# Shaping a Minibinder Against a GntR Family Regulator

The target was a GntR family transcriptional regulator from Gallaecimonas, possibly a single domain of it. Its site included a largely helical surface near the C-terminus, where nonpolar side chains lay among charged ones.

Target sequence: MSQAPSIPLYEQLASELVDAVLDGRLEEGSAIPSVRQLAAQQQINPLTVQRALALLADRGIIERRRGQGSTVAQGARQKLLIEQRQQFLEHDWPRIRAQIKRLGLDLHALSSEANGEVDGNTD

Starting binder, a three-helix design of 71 residues: SDEELFELIFGRRRGSYLARKRRFKQRIFNAILRILRRKLRKAKSRKRKRKILRKIAEQRRFYAEFMRPYQ

The two are predicted to dock like this:
């Protein structure tokens, strides 16, 4: 579970479902547990569960159908991976590159050193 | 390259996204410090040594701020 404080419960549930899709615990095309099942498992209000599922449906991660349960949308895992890649490349990586340049370091030497940071051999 | 570094983080390994990001940032920080320490050992003048020590201090401050979201 994320350590971000003060996240609304519906966002926490949505994040857990996103993790399940990314980790392969919820496969594309598979059924999402019902609102009732999720509310019981998480001990939260069913309306909160419905809000979480609506958020994921708006993002195209799940498909909801009238009078039926939800399923994981086709392409959802790849979409989530692309989103996480974008977040890293837009937020974290530029700060790392700027610091590398500020220190006057060679990116290739750094890449080689980082790969060679495999455990155990120097200590 | 950017592609090689990206694969270190987002390759085909499973597990928490935040943990993978944290480990990647730690590996980069350690690599930077190892390079700077190697340069410090090879430095021949006091002026060069002071410059490298300032870079090491700067890198430690940068890392503390950079890792704050994962604490």
């Amino acid at each position: 579970m994320s350590q971000a404080p003060s996240i609304p419960l519906y966002e926490q549930l949505a994040s857990e479902l996103v993790d399940a899709v990314l980790d392969g615990r919820l496969e594309e095309g598979s059924a999402i547990p019902s609102v009732r099942q999720l509310a019981a498992q998480q001990q939260i209000n069913p309306l909160t569960v419905q809000r979480a599922l609506a958020l994921l449906a708006d993002r195209g991660i799940i498909e909801r159908r009238r009078g039926q349960g939800s399923t994981v949308a086709q392409g959802a895992r790849q979409k989530l991976l692309i989103e996480q890649r974008q977040q890293f490349l837009e937020h974290d990586w530029p700060r790392i590159r700027a610091q590398i340049k500020r220190l006057g370091l060679d990116l290739h030497a750094l890449s080689s050193e980082a790969n060679g940071e495999v455990d155990g051999n120097t200590d | 390259s950017d592609e090689e570094l990206f694969e270190l983080i987002f390759g085909r390994r499973r597990g928490s996204y935040l943990a993978r990001k944290r480990r990647f940032k730690q590996r980069i920080f350690n690599a930077i410090l190892r390079i700077l320490r190697r340069k410090l050992r090879k430095a021949k003048s006091r002026k060069r040594k002071r410059k490298i020590l300032r870079k090491i201090a700067e890198q430690r401050r940068f890392y503390a701020e950079f890792m704050r979201p994962y604490q």

All structures and effects on binding described here were predicted by computer, and none was measured in a laboratory.

At the start, the binder's first helix lay against target Phe88, Leu89 and Trp93. The second ran from target Gln84 past Asp92 to Leu110 and Glu113, and the third covered target Arg95, Ile96, Gln99 and Leu103. Each mutant was made from the running best, initially this design, and compared with it.

## Contacts along the three helices

The first mutant had tyrosine in place of Phe6, a first-helix residue that rested on target Leu89. It ranked about the same and was set aside. The tyrosine lay against target Arg85 instead, and the backbone of binder Tyr17 gained a hydrogen bond to target Asp23, apparently with little net benefit.

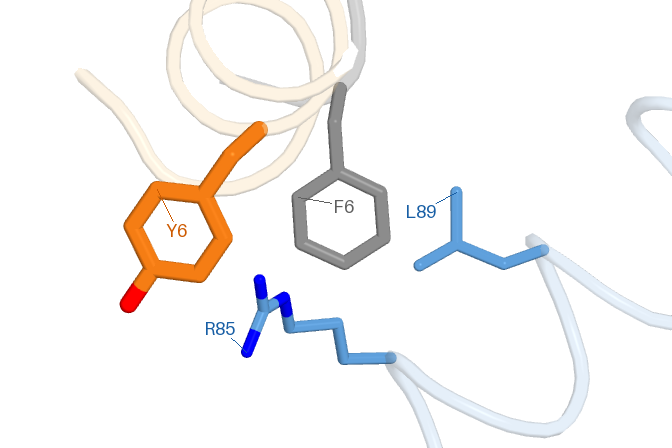
Tyrosine (orange) in place of binder Phe6 (gray), with target Arg85 and Leu89 (blue). Here and below, any dashes link polar atoms that lie close in one sampled model; the text counts only contacts that most of the models share.

The next combined glutamine in place of Glu4, alanine in place of Arg38 and methionine in place of Phe62. Glu4 had grazed target Ser111, Arg38 had formed a salt bridge with target Glu113, and Phe62 had covered target Arg95 and Gln99. Predicted binding was weaker. No reliable pose emerged, so the loss of a charge pair or a broad aromatic surface was only a possible explanation.

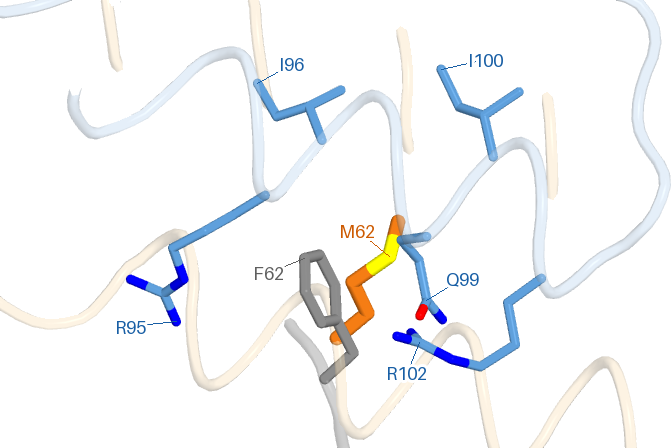
Methionine in place of binder Phe62, overlaid on the earlier pose near target Arg95, Gln99 and Arg102.

Methionine in place of Ala31 lengthened a second-helix side chain that touched target Leu110, Glu113 and Ala114. The ranking was essentially unchanged, and alanine stayed. Methionine met the same residues, while gains elsewhere, such as binder Ile35 reaching target Ala109, may have offset losses, such as binder Asn30 leaving target Glu117.

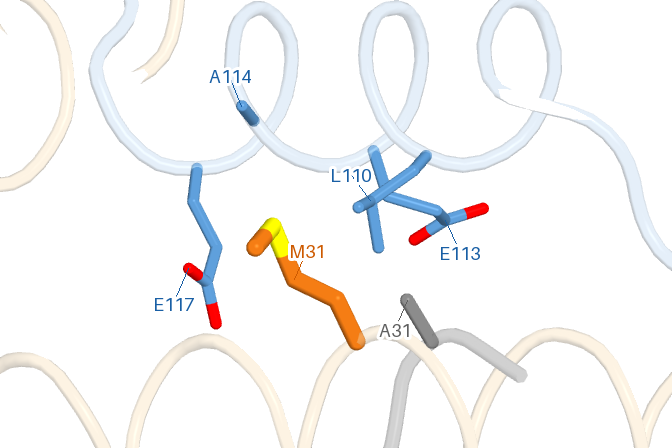
Methionine in place of binder Ala31, with target Leu110, Glu113, Ala114 and Glu117.

## The second helix near target Gln84 and Asp92

Tryptophan in place of Tyr17 enlarged a ring that lay on target Gln84 and hydrogen-bonded to its backbone. Predicted binding was similar, so tyrosine remained. Tryptophan lost that bond but touched target Leu22 and Leu81 as well as Gln84, perhaps an even trade of polar for nonpolar contact.

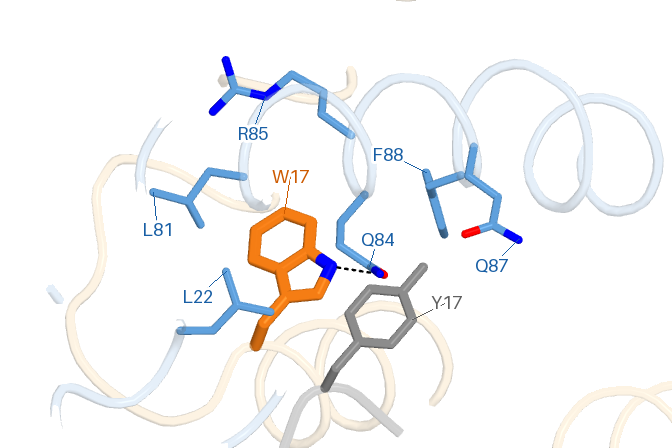
Tryptophan in place of binder Tyr17, with target Leu22, Leu81, Gln84 and Phe88.

Tyrosine in place of Lys25 changed a residue that leaned on target Asp92 and formed a salt bridge with it. This mutant was expected to be a far stronger binder and became the running best. Tyrosine hydrogen-bonded to Asp92 while its ring also met target Phe88 and Ile96. It probably suited this mixed patch because it could both partner the carboxylate and bury the neighboring nonpolar surface.

The pose also shifted. Binder Ser16 and the backbone of Leu18 gained hydrogen bonds to target Asp19, and the first helix now lay by target Arg25, Leu26 and Pro33.

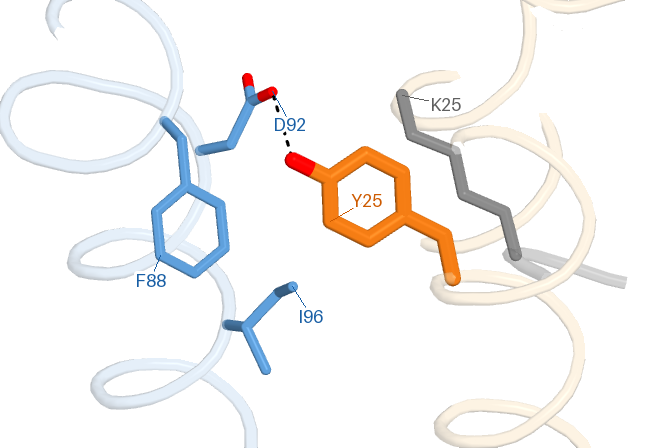
Tyrosine in place of binder Lys25, with the old binder overlaid on the new pose at target Phe88, Asp92 and Ile96.

## The first helix near target Arg25 and Pro33

Valine in place of Ile9 shortened a residue that touched target Leu26 and Pro33 and bonded through its backbone to target Arg25. The mutant ranked worse. Valine held no lasting contact, suggesting that the reach of isoleucine's extra carbon helped seat the helix on this loop.

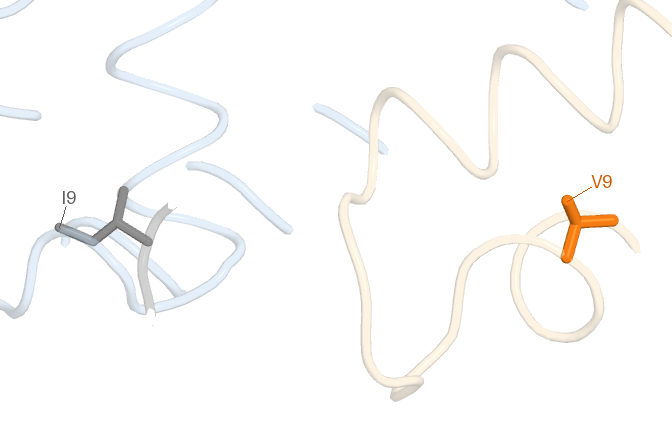
Valine in place of binder Ile9, with the old binder overlaid on the new pose.

Alanine in place of Leu8 trimmed the adjacent residue, which lay along target Arg25 and made a backbone hydrogen bond to it. Predicted binding was weaker. Alanine had no stable partner, and binder Ser16 and Leu18 lost their bonds to target Asp19. Leucine's contact with the long arginine side chain may therefore have steadied a wider region.

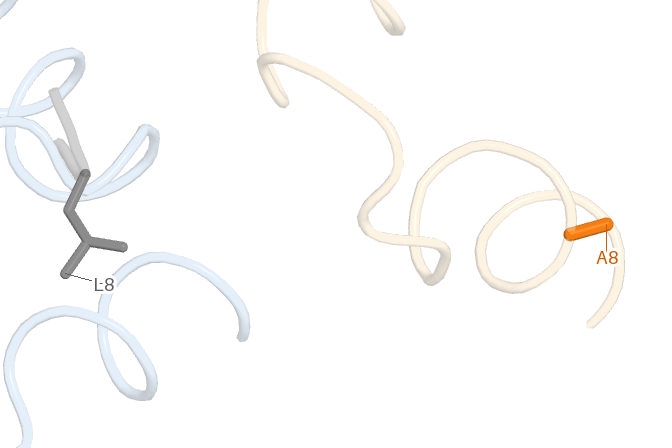
Alanine in place of binder Leu8, with the old binder overlaid on the new pose.

Another mutant carried histidine in place of Leu5, leucine in place of Phe6 and lysine in place of Arg14. Leu5 had touched target Pro33, Phe6 had met target Pro33, Gln37 and Gln41, and Arg14, in a loop, had no regular partner. It ranked better, and all three substitutions entered the running best. His5 stayed on Pro33, Leu6 kept Pro33 and Gln41, and Lys14 remained free. Binder Asp2 settled against target Gln37, and binder Phe29 against target Ile96. The helices may have fitted more comfortably, but no single substitution could be credited.

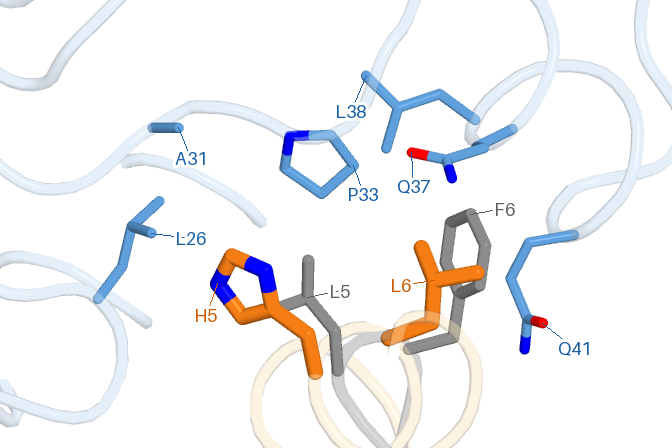
Histidine and leucine in place of binder Leu5 and Phe6, with target Leu26, Pro33, Gln37 and Gln41.

Glutamate in place of Leu6 came together with glutamate in place of Tyr17 and alanine in place of Arg34. Leu6 had touched target Pro33 and Gln41, and Arg34 had paired with target Glu113. Tyr17 had covered target Leu22, Leu81 and Gln84, its backbone bonding to target Asp19 and Asp23. Predicted binding was far weaker. Glu6 kept only Gln41, Glu17 kept only Leu22, and Ala34 touched Glu113 without a salt bridge. Placing an acid among target leucines and aspartates was plausibly costly, although the three effects could not be separated.

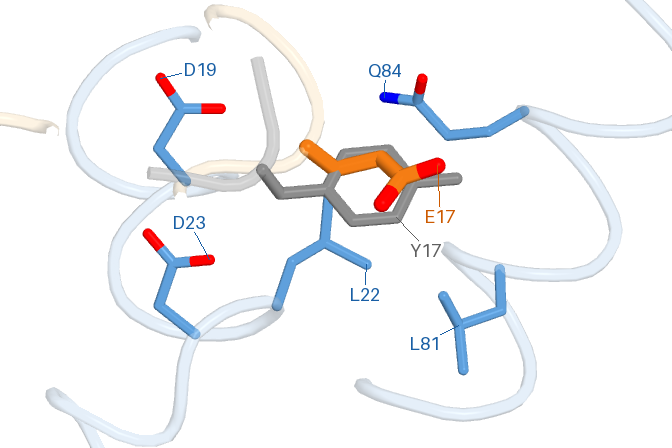
Glutamate in place of binder Tyr17, with target Asp19, Leu22, Asp23, Leu81 and Gln84.

## The patches at target Arg95 and Gln41

Arginine in place of Phe66 altered a third-helix residue seated against target Asp92, Arg95 and Ile96. The mutant ranked far worse and could not be placed reliably on the target. A flexible, charged side chain was probably a poor replacement for a nonpolar ring beside Ile96 and the positive Arg95.

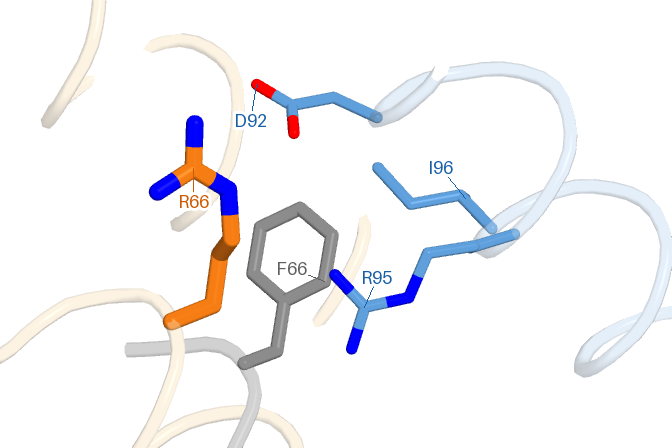
Arginine in place of binder Phe66, overlaid on the earlier pose at target Asp92, Arg95 and Ile96.

Tyrosine in place of Phe66 added only a hydroxyl to the ring on that same patch. It too was expected to be a far weaker binder. Tyrosine kept the neighbors and even hydrogen-bonded to target Asp92, so the contacts did not explain the result. Together, the two mutants suggested that this position tolerated polar groups poorly.

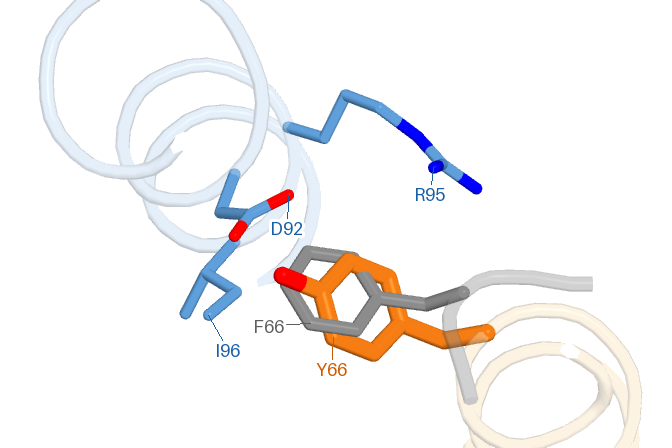
Tyrosine in place of binder Phe66, with target Asp92, Arg95 and Ile96.

In the first helix, proline in place of Leu6 changed the residue on target Pro33 and Gln41. The ranking held about level, and leucine was retained. Proline made no persistent contact, binder Asp2 left target Gln37, and binder His5 left Pro33. These contacts near the binder's N-terminus apparently contributed little.

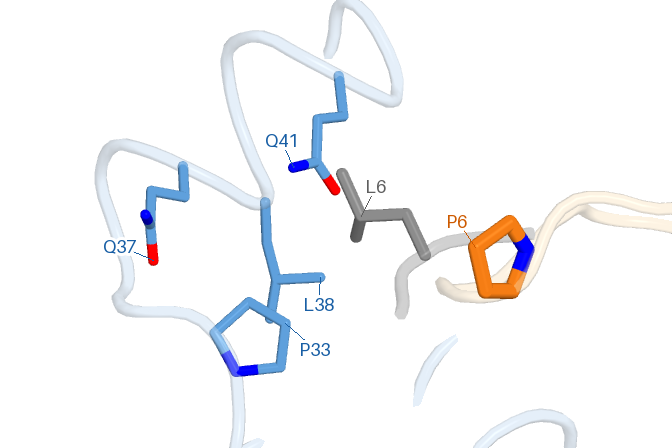
Proline in place of binder Leu6, with target Pro33, Gln37, Leu38 and Gln41.

Arginine in place of Lys44, alanine in place of Arg61 and aspartate in place of Glu65 were tried together. Of these loop and third-helix residues, only Glu65 had brushed the target, at Arg95. Predicted binding was about the same, and none was kept. Asp65 formed a salt bridge with Arg95, perhaps worth little because water competes for surface charges.

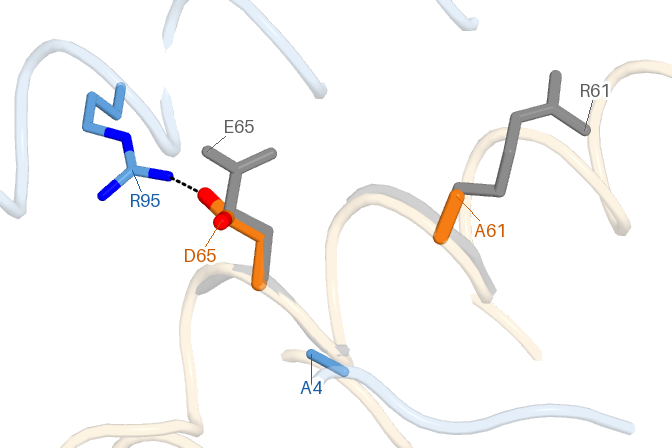
Alanine and aspartate in place of binder Arg61 and Glu65, with target Ala4 and Arg95.

## The contact faces of the first and second helices

Lysine in place of Tyr25 restored the starting residue where the ring had met target Phe88, Asp92 and Ile96. The mutant ranked far worse. Lysine scarcely reached Asp92, binder Lys21 lost its salt bridge to that residue, and binder Phe29 left Ile96. This supported the inference that tyrosine organized the contacts around it.

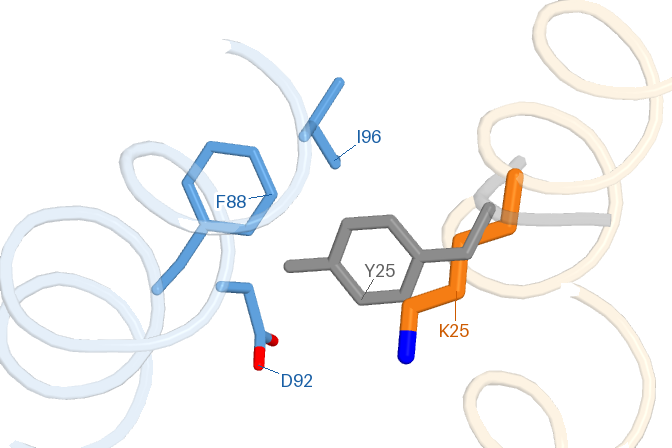
Lysine in place of binder Tyr25, with target Phe88, Asp92 and Ile96.

Tyrosine in place of Ile9 enlarged the residue that engaged target Arg25, Leu26 and Pro33. It was expected to be a weaker binder. Tyrosine found no lasting partner, and binder Asp2, His5 and Leu8 also lost contacts. Since the smaller valine had likewise ranked worse, the loop seemed to favor isoleucine's size and shape.

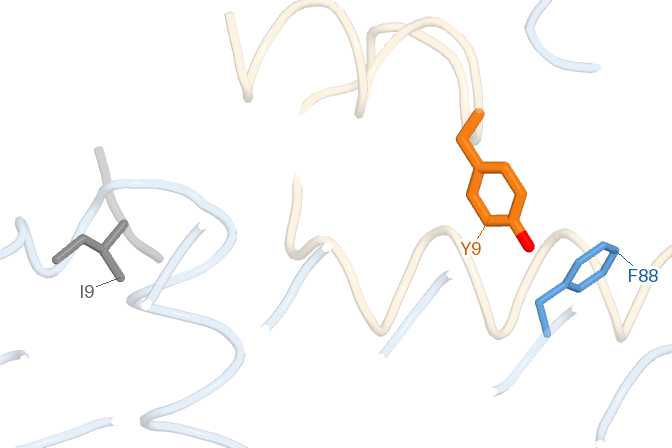
Tyrosine in place of binder Ile9, with the old binder overlaid on the new pose and target Phe88 drawn.

Lysine in place of Leu18, tyrosine in place of Leu36 and glutamate in place of Arg38 all altered the second helix. Leu18 had touched target Asp19 and bonded to it through the backbone, Leu36 had grazed target Leu103 and Leu105, and Arg38 had paired with target Glu113. Predicted binding was far weaker. Lys18 hardly met Asp19, Tyr36 rested on Leu103, and Glu38 lost contact, plausibly repelled by Glu113. The pose shifted, returning the first helix toward target Phe88 and Trp93, but no one substitution could be blamed.

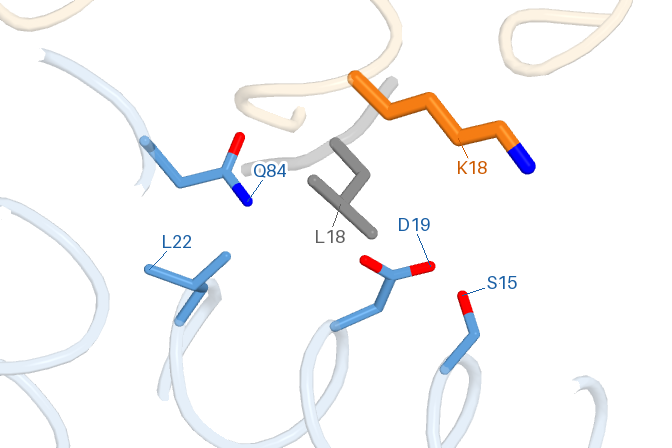
Lysine in place of binder Leu18, with target Ser15, Asp19, Leu22 and Gln84.

## The whole interface

The best design overall carried His5, Leu6, Lys14 and Tyr25. It ranked far better than the start, and its interface was predicted with confidence.

Final sequence: SDEEHLELIFGRRKGSYLARKRRFYQRIFNAILRILRRKLRKAKSRKRKRKILRKIAEQRRFYAEFMRPYQ

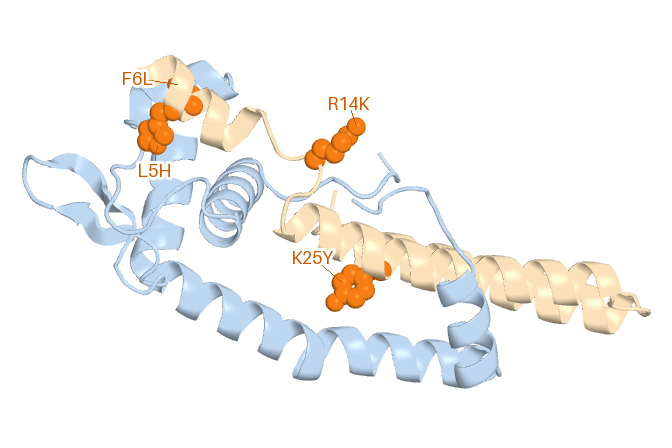
The final complex, with the target pale blue, the binder pale orange and side chains that differ from the start as orange spheres.

The predictions most clearly favored two binder rings around target Asp92 and Ile96: tyrosine at position 25, offering both packing and a hydrogen bond, and nonpolar phenylalanine at 66. They also favored aliphatic Leu8 and Ile9 against the target loop bearing Arg25 and Pro33. Binder position 17 accepted tyrosine or tryptophan, and positions 6 and 31 allowed some variety. With less certainty, since the evidence came from combined substitutions, they favored keeping binder Leu18 and Phe62, along with Arg34 and Arg38 opposite target Glu113.

The predictions disfavored lysine at binder position 25, polar groups at 66, alanine at 8, and a smaller or bulkier residue at 9. More tentatively, they argued against acids at 17 or 38, where the binder faced the target's own carboxylates.